# Mutating a minibinder against an Arcicella DUF2934 protein

Target, a DUF2934 domain-containing protein from Arcicella (possibly one domain of it): MLYDITMCRGDNCPKKYLCYRHTADIEGRQDFFPNPPFDVEQNTCEFFWQDVQRFEQIKLRAYEIYLEERRPRGRALDHWLKAEQECIEKWNK

Starting binder, 89 residues: QSLEEELMEKLIEAIEKYHELKEEAEKTGDKKLKKEVEELEDYIDSLLFQMWSNFPHLDEVAKLFGKFFQSGKAGLKAMKAAAKKALKQ

The target's helices present nonpolar and aromatic residues (Phe55, Ala62, Tyr63, Ala76, Leu77, Trp80, Leu81) alongside charged ones (Lys59, Asp78, Glu84). Its loops supply Lys15, Gln42, Gln50 and the stretch from Pro72 to Arg75. The binder meets this site mainly with its second and third helices.

All structures and effects described here come from a structural model: they are plausible predictions, untested by experiment. Each step mutates the template, the best design so far, and is compared with it.

## Step 1: D42E

Binder Asp42, in helix 2, lies against target Arg73 and forms a salt bridge with it. With glutamate here, predicted binding is improved, and D42E enters the template.

Glu42 keeps both interactions, while neighboring Glu41 eases away from the arginine. The longer side chain may reach its partner more comfortably, and glutamate generally suits helices better than aspartate.

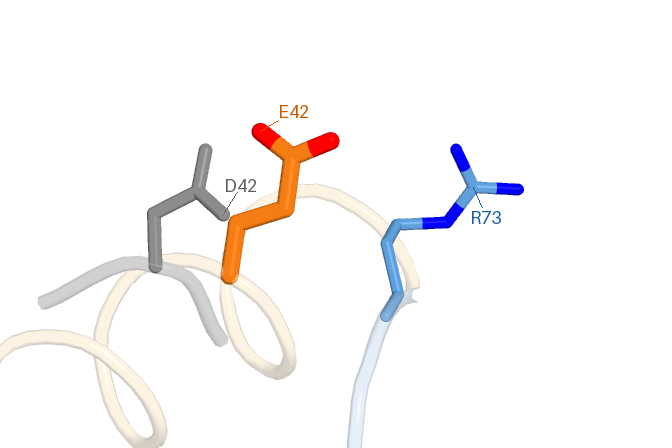
D42E beside target Arg73, with the old side chain gray, the new one orange and target residues blue. Each close-up shows one of several predicted models, with close polar atoms joined by dashes; a bond that most other predictions lack is treated as absent in the text.

## Step 2: L48I/S53G

In binder helix 2, Leu48 rests on target Ala76 and Ser53 grazes target Lys59. The double mutant is far less likely to bind, by the model, and is discarded.

It has no reliable docked position. Branched isoleucine and flexible glycine could each unsettle the helix, but their effects cannot be separated.

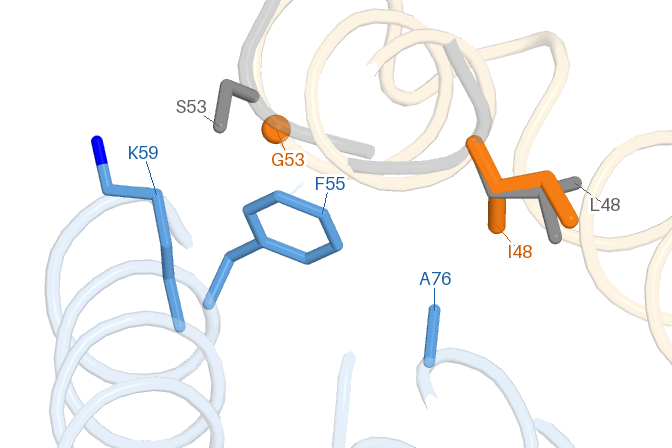
L48I/S53G laid onto the template's pose, with target Phe55, Lys59 and Ala76.

## Step 3: Q70Y

Gln70, in binder helix 3, touches target Leu77 and hydrogen-bonds to target Asp78. The tyrosine variant is expected to be a much weaker binder, so glutamine stays.

The model cannot place this variant with confidence. A bulky, rigid ring probably cannot reproduce the amide's hydrogen bond in the same space.

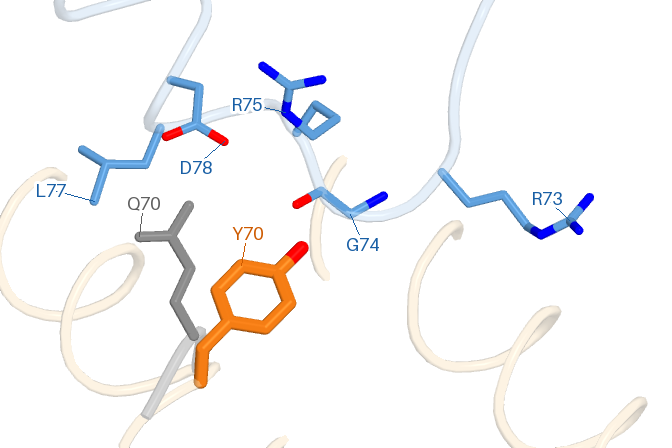
Q70Y laid onto the template's pose, with target Arg73, Gly74, Arg75, Leu77 and Asp78.

## Step 4: E41Q

Binder Glu41, in helix 2, only brushes target Arg73 and Gly74. Predicted binding is reduced with glutamine, and the template is unchanged.

Gln41 sits against the arginine, but binder Glu60 loses its salt bridge to target Lys15, and binder Lys85 its hydrogen bond to target Gln42. Removing negative charge near the arginine may weaken attraction despite the closer contact.

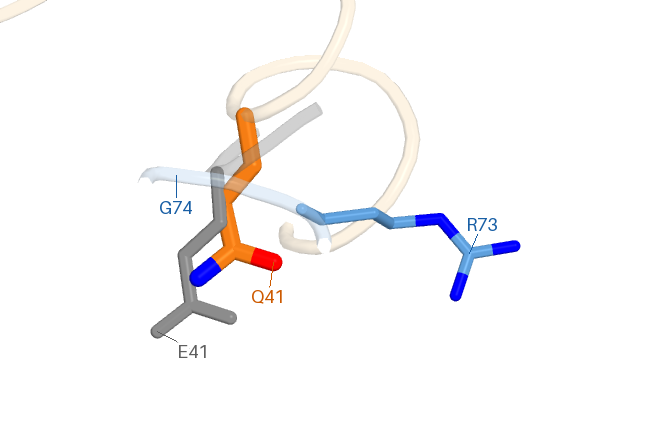
E41Q with target Arg73 and Gly74.

## Step 5: E41Q/E60K/K85R

E41Q now accompanies mutations of binder Glu60 (helix 3), which pairs with target Lys15, and binder Lys85 (helix 4), which hydrogen-bonds to target Gln42. Predicted binding falls sharply, and none is kept.

No dependable complex emerges. Lys60 would put a positive charge beside the target's lysine, plausibly adding to the cost of E41Q, though K85R may also contribute.

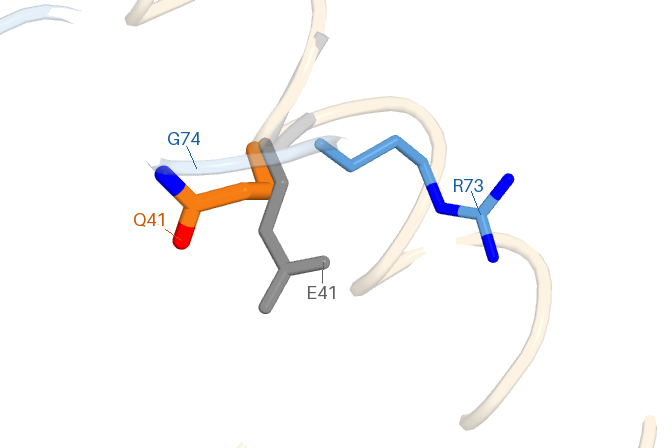
E41Q in the triple mutant, laid onto the template's pose, with target Arg73 and Gly74.

## Step 6: E42S/S53N/K88A

Binder Glu42 makes a salt bridge with target Arg73, Ser53 skims target Lys59, and Lys88 has no lasting target contact. Predicted binding is essentially unchanged, so the template stands.

Ser42 gives up the salt bridge, while Asn53 packs against target Lys59 and hydrogen-bonds to it. Ala88 stays clear of the target, and binder Glu60 settles against target Lys15. The gains may offset the loss; either way, an acid at 42 appears dispensable in this setting.

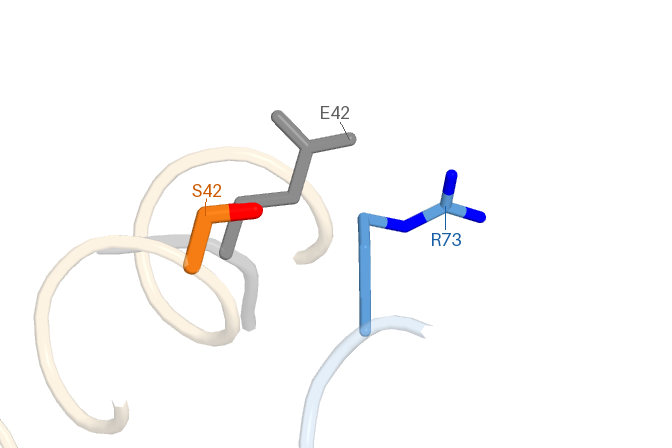
E42S with target Arg73.

## Step 7: F49V

In the template, Phe49 of binder helix 2 makes only light contact with target Lys59 and Tyr63. Valine makes the design much less likely to bind, by the model, and is rejected.

Val49 just reaches target Ala76, and binder Leu48 loses its packing on that residue. A short, branched side chain probably leaves unfilled space that the ring had occupied.

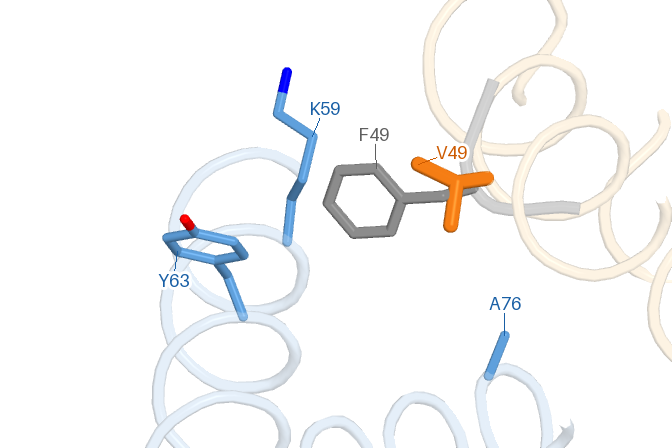
F49V with target Lys59, Tyr63 and Ala76.

## Step 8: W52V

Binder Trp52, in helix 2, lies across target Ala76, Leu77 and Trp80. A large drop in predicted binding follows the mutation, and tryptophan is retained.

The variant finds no convincing orientation. Valine is hydrophobic too, but presumably far too small to cover this patch.

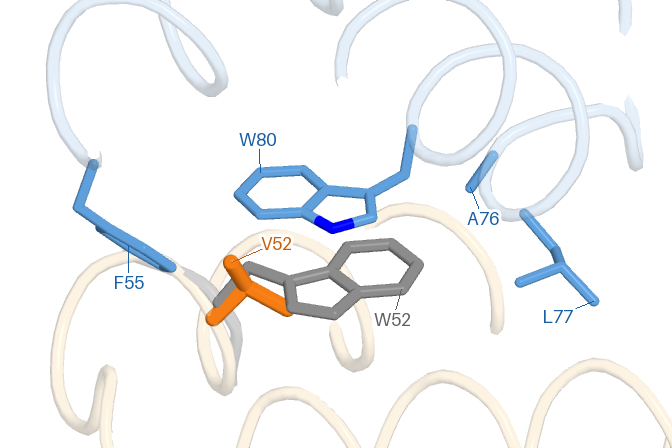
W52V laid onto the template's pose, with target Phe55, Ala76, Leu77 and Trp80.

## Step 9: K67Y

Lys67, in binder helix 3, leans on target Leu77. With tyrosine, the design is expected to be a far weaker binder and is set aside.

Its placement is uncertain, so contacts offer no explanation. A flexible chain may fit beside the leucine where a stiff ring cannot.

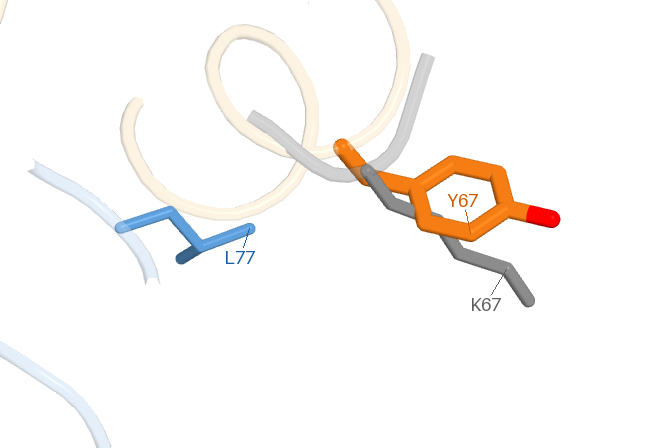
K67Y with target Leu77.

## Step 10: F69Q

Binder Phe69, also in helix 3, covers target Gly74. Predicted binding is greatly reduced by glutamine, which is not adopted.

The model settles on no clear complex. Glycine leaves its backbone open to a flat ring, and a polar amide is probably a poor substitute.

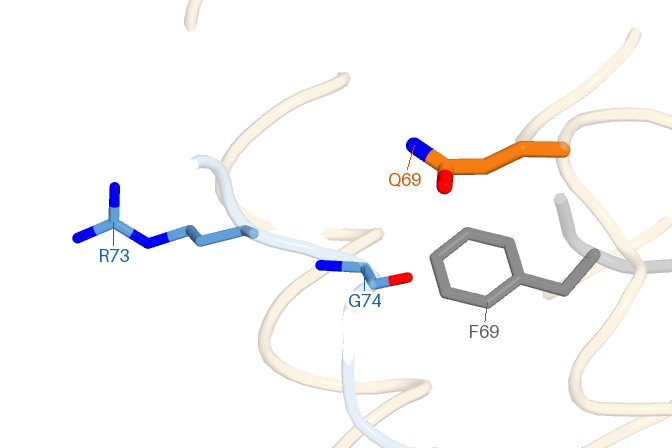
F69Q with target Arg73 and Gly74.

## Step 11: D45L/P56A/K63R

Binder Asp45, in helix 2, hydrogen-bonds to the backbone of target Gly74, Arg75 and Ala76. Pro56, in the following loop, touches target Gln50 and Phe55. Lys63, in helix 3, lies along target Leu77 and Leu81 and pairs with target Glu84. The triple mutant is far less likely to bind, by the model, and is dropped.

No trustworthy docking remains. Leucine's side chain cannot form the backbone hydrogen bonds, making it a natural suspect, but the other mutations also alter interface residues.

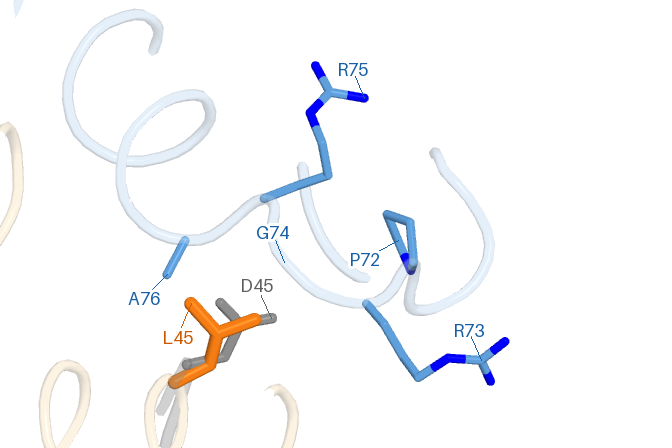
D45L in the triple mutant, laid onto the template's pose, with target Pro72 through Ala76.

## Step 12: E38A/E41S/E42L

These glutamates in binder helix 2 flank target Arg73: Glu38 and Glu42 form salt bridges, while Glu41 lies at the margin. Replacing them reduces predicted binding severely, so all three stay.

Ala38 and Leu42 still touch the arginine and Ser41 grazes it, but the salt bridges are gone. Read with step 6, this suggests that the cluster can spare an acid but needs some negative charge.

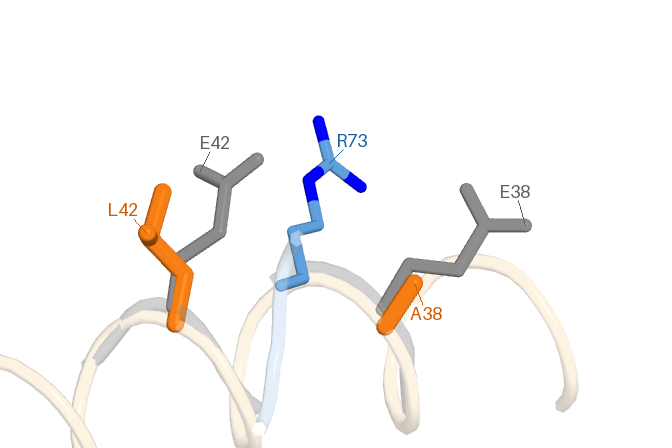
E38A and E42L with target Arg73.

## Step 13: E41Q/D45N/E60F

Binder Glu41 borders target Arg73, Asp45 grips the target backbone from Gly74 to Ala76, and Glu60 pairs with target Lys15. This variant is expected to be a much weaker binder and goes no further.

The model gives no credible arrangement. Asparagine keeps aspartate's size but probably accepts backbone hydrogen bonds less well. With three charges removed together, no single one can be blamed.

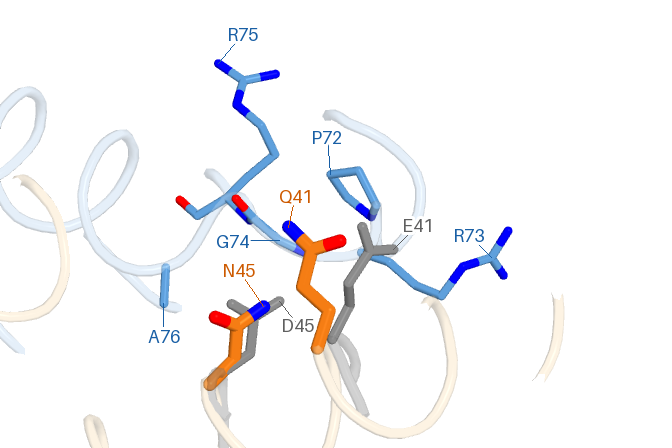
D45N and E41Q laid onto the template's pose, with target Pro72 through Ala76.

## Step 14: E38W/W52T/E60W

Binder Glu38 and Glu60 pair with target Arg73 and Lys15, respectively, and Trp52 covers target Ala76, Leu77 and Trp80. Predicted binding is far lower, leaving the template as it was.

The complex is poorly defined. Shrinking residue 52 might suffice, as in step 8, and both salt bridges are also forfeited.

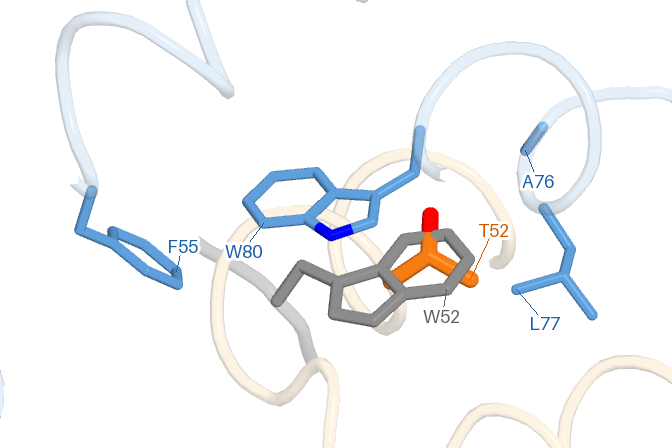
W52T with target Phe55, Ala76, Leu77 and Trp80.

## Step 15: F49W/E60D

Binder Phe49 lightly touches target Lys59 and Tyr63, and Glu60 forms a salt bridge with target Lys15. The double mutant is expected to be a stronger binder and becomes the template.

Trp49 packs against target Lys59, Ala62, Tyr63 and Trp80, while Asp60 preserves the salt bridge. Binder Asp59 loses its own pairing with target Lys15, and binder Lys85 its hydrogen bond to target Gln42. Better filling by the larger ring would fit the result with valine, although E60D may share the credit.

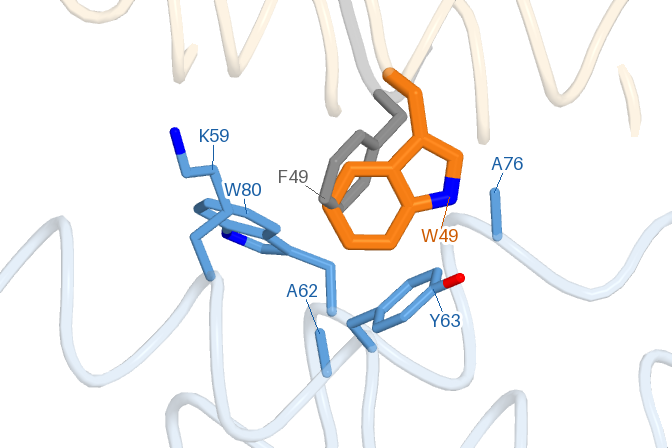
F49W with target Lys59, Ala62, Tyr63, Ala76 and Trp80.

## Step 16: L21A/D59N/K67R

Leu21, in binder helix 1, makes no persistent target contact. In helix 3, Asp59 touches target Phe55 but sits near the like charge of target Glu84, and Lys67 rests on target Leu77. By the model, this variant is more likely to bind, and all three mutations are carried forward.

Asn59 keeps the Phe55 contact without the charge. Ala21 remains off the interface, and Arg67 only brushes target Leu77 and Leu81. Binder Lys63 gains packing on target Trp80, while binder Pro56 loses packing on target Gln50. Relief of repulsion is a plausible cause, but D59N is not tested alone.

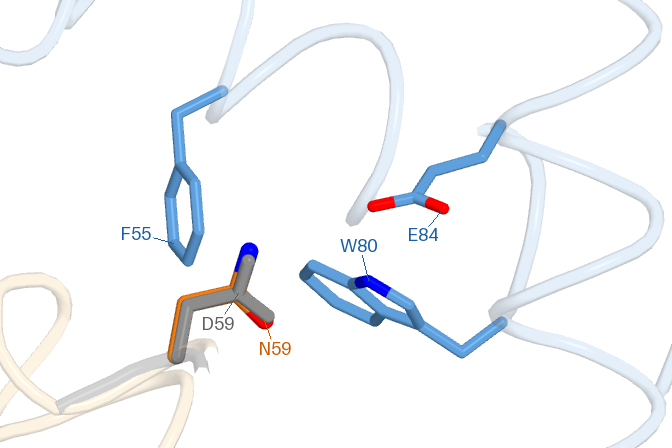
D59N with target Phe55, Trp80 and Glu84.

## Step 17: N59W

Binder Asn59 lies against target Phe55. With tryptophan, predicted binding is much reduced, and asparagine remains.

Trp59 reaches target Leu18, Phe55, Ile58, Trp80 and Glu84, and binder Pro56 again packs on target Gln50, though without its backbone hydrogen bond. Binder Trp52 loses target Phe55, and binder Lys63 loses target Trp80. The large ring seems to gain its contacts by displacing its neighbors.

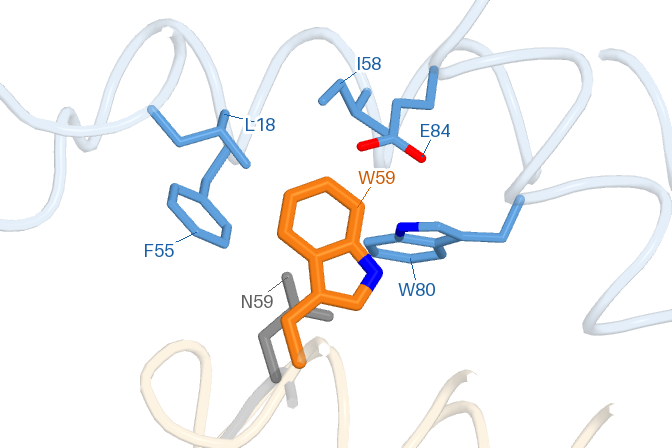
N59W with target Leu18, Phe55, Ile58, Trp80 and Glu84.

## The resulting design

The best design is the template from step 16, carrying L21A/D42E/F49W/D59N/E60D/K67R. It is expected to be a much stronger binder than the starting design, and its interface is modelled with confidence.

Final binder: QSLEEELMEKLIEAIEKYHEAKEEAEKTGDKKLKKEVEELEEYIDSLLWQMWSNFPHLNDVAKLFGRFFQSGKAGLKAMKAAAKKALKQ

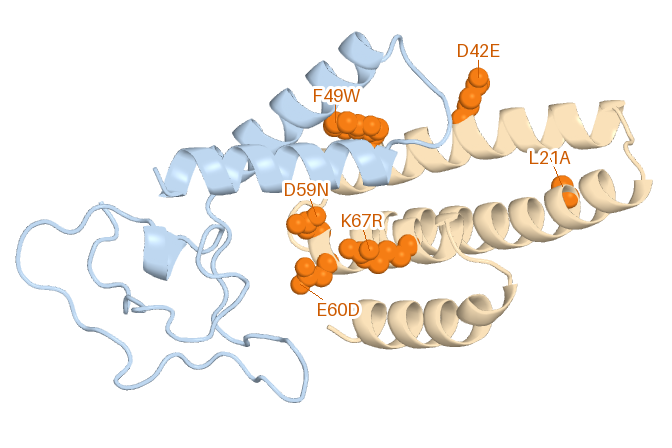
The final complex, with the target pale blue, the binder pale orange and side chains that differ from the start as orange spheres.

## What this target wants from a binder

The predictions favor large aromatics at binder positions 49 and 52, covering the target's helical surface from Phe55 to Trp80, and phenylalanine at 69 over target Gly74. They favor acids at 38, 41 and 42 around target Arg73; in the final model, Glu38 and Glu41 make the salt bridges. Binder Gln70 supplies a hydrogen bond to target Asp78.

Other preferences rest on combined mutations and are less certain: on the binder, Asp45 against the target backbone at Gly74 to Ala76, Pro56 against target Phe55, a modest neutral residue at 59, an acid at 60 for target Lys15, and Lys63 for target Glu84.

The model disfavors shrinking the binder's aromatics, stripping its acidic cluster, combining isoleucine at 48 with glycine at 53, and placing bulky rings at 59, 67 or 70. Added bulk appears useful where it fills available space without disturbing the contacts around it.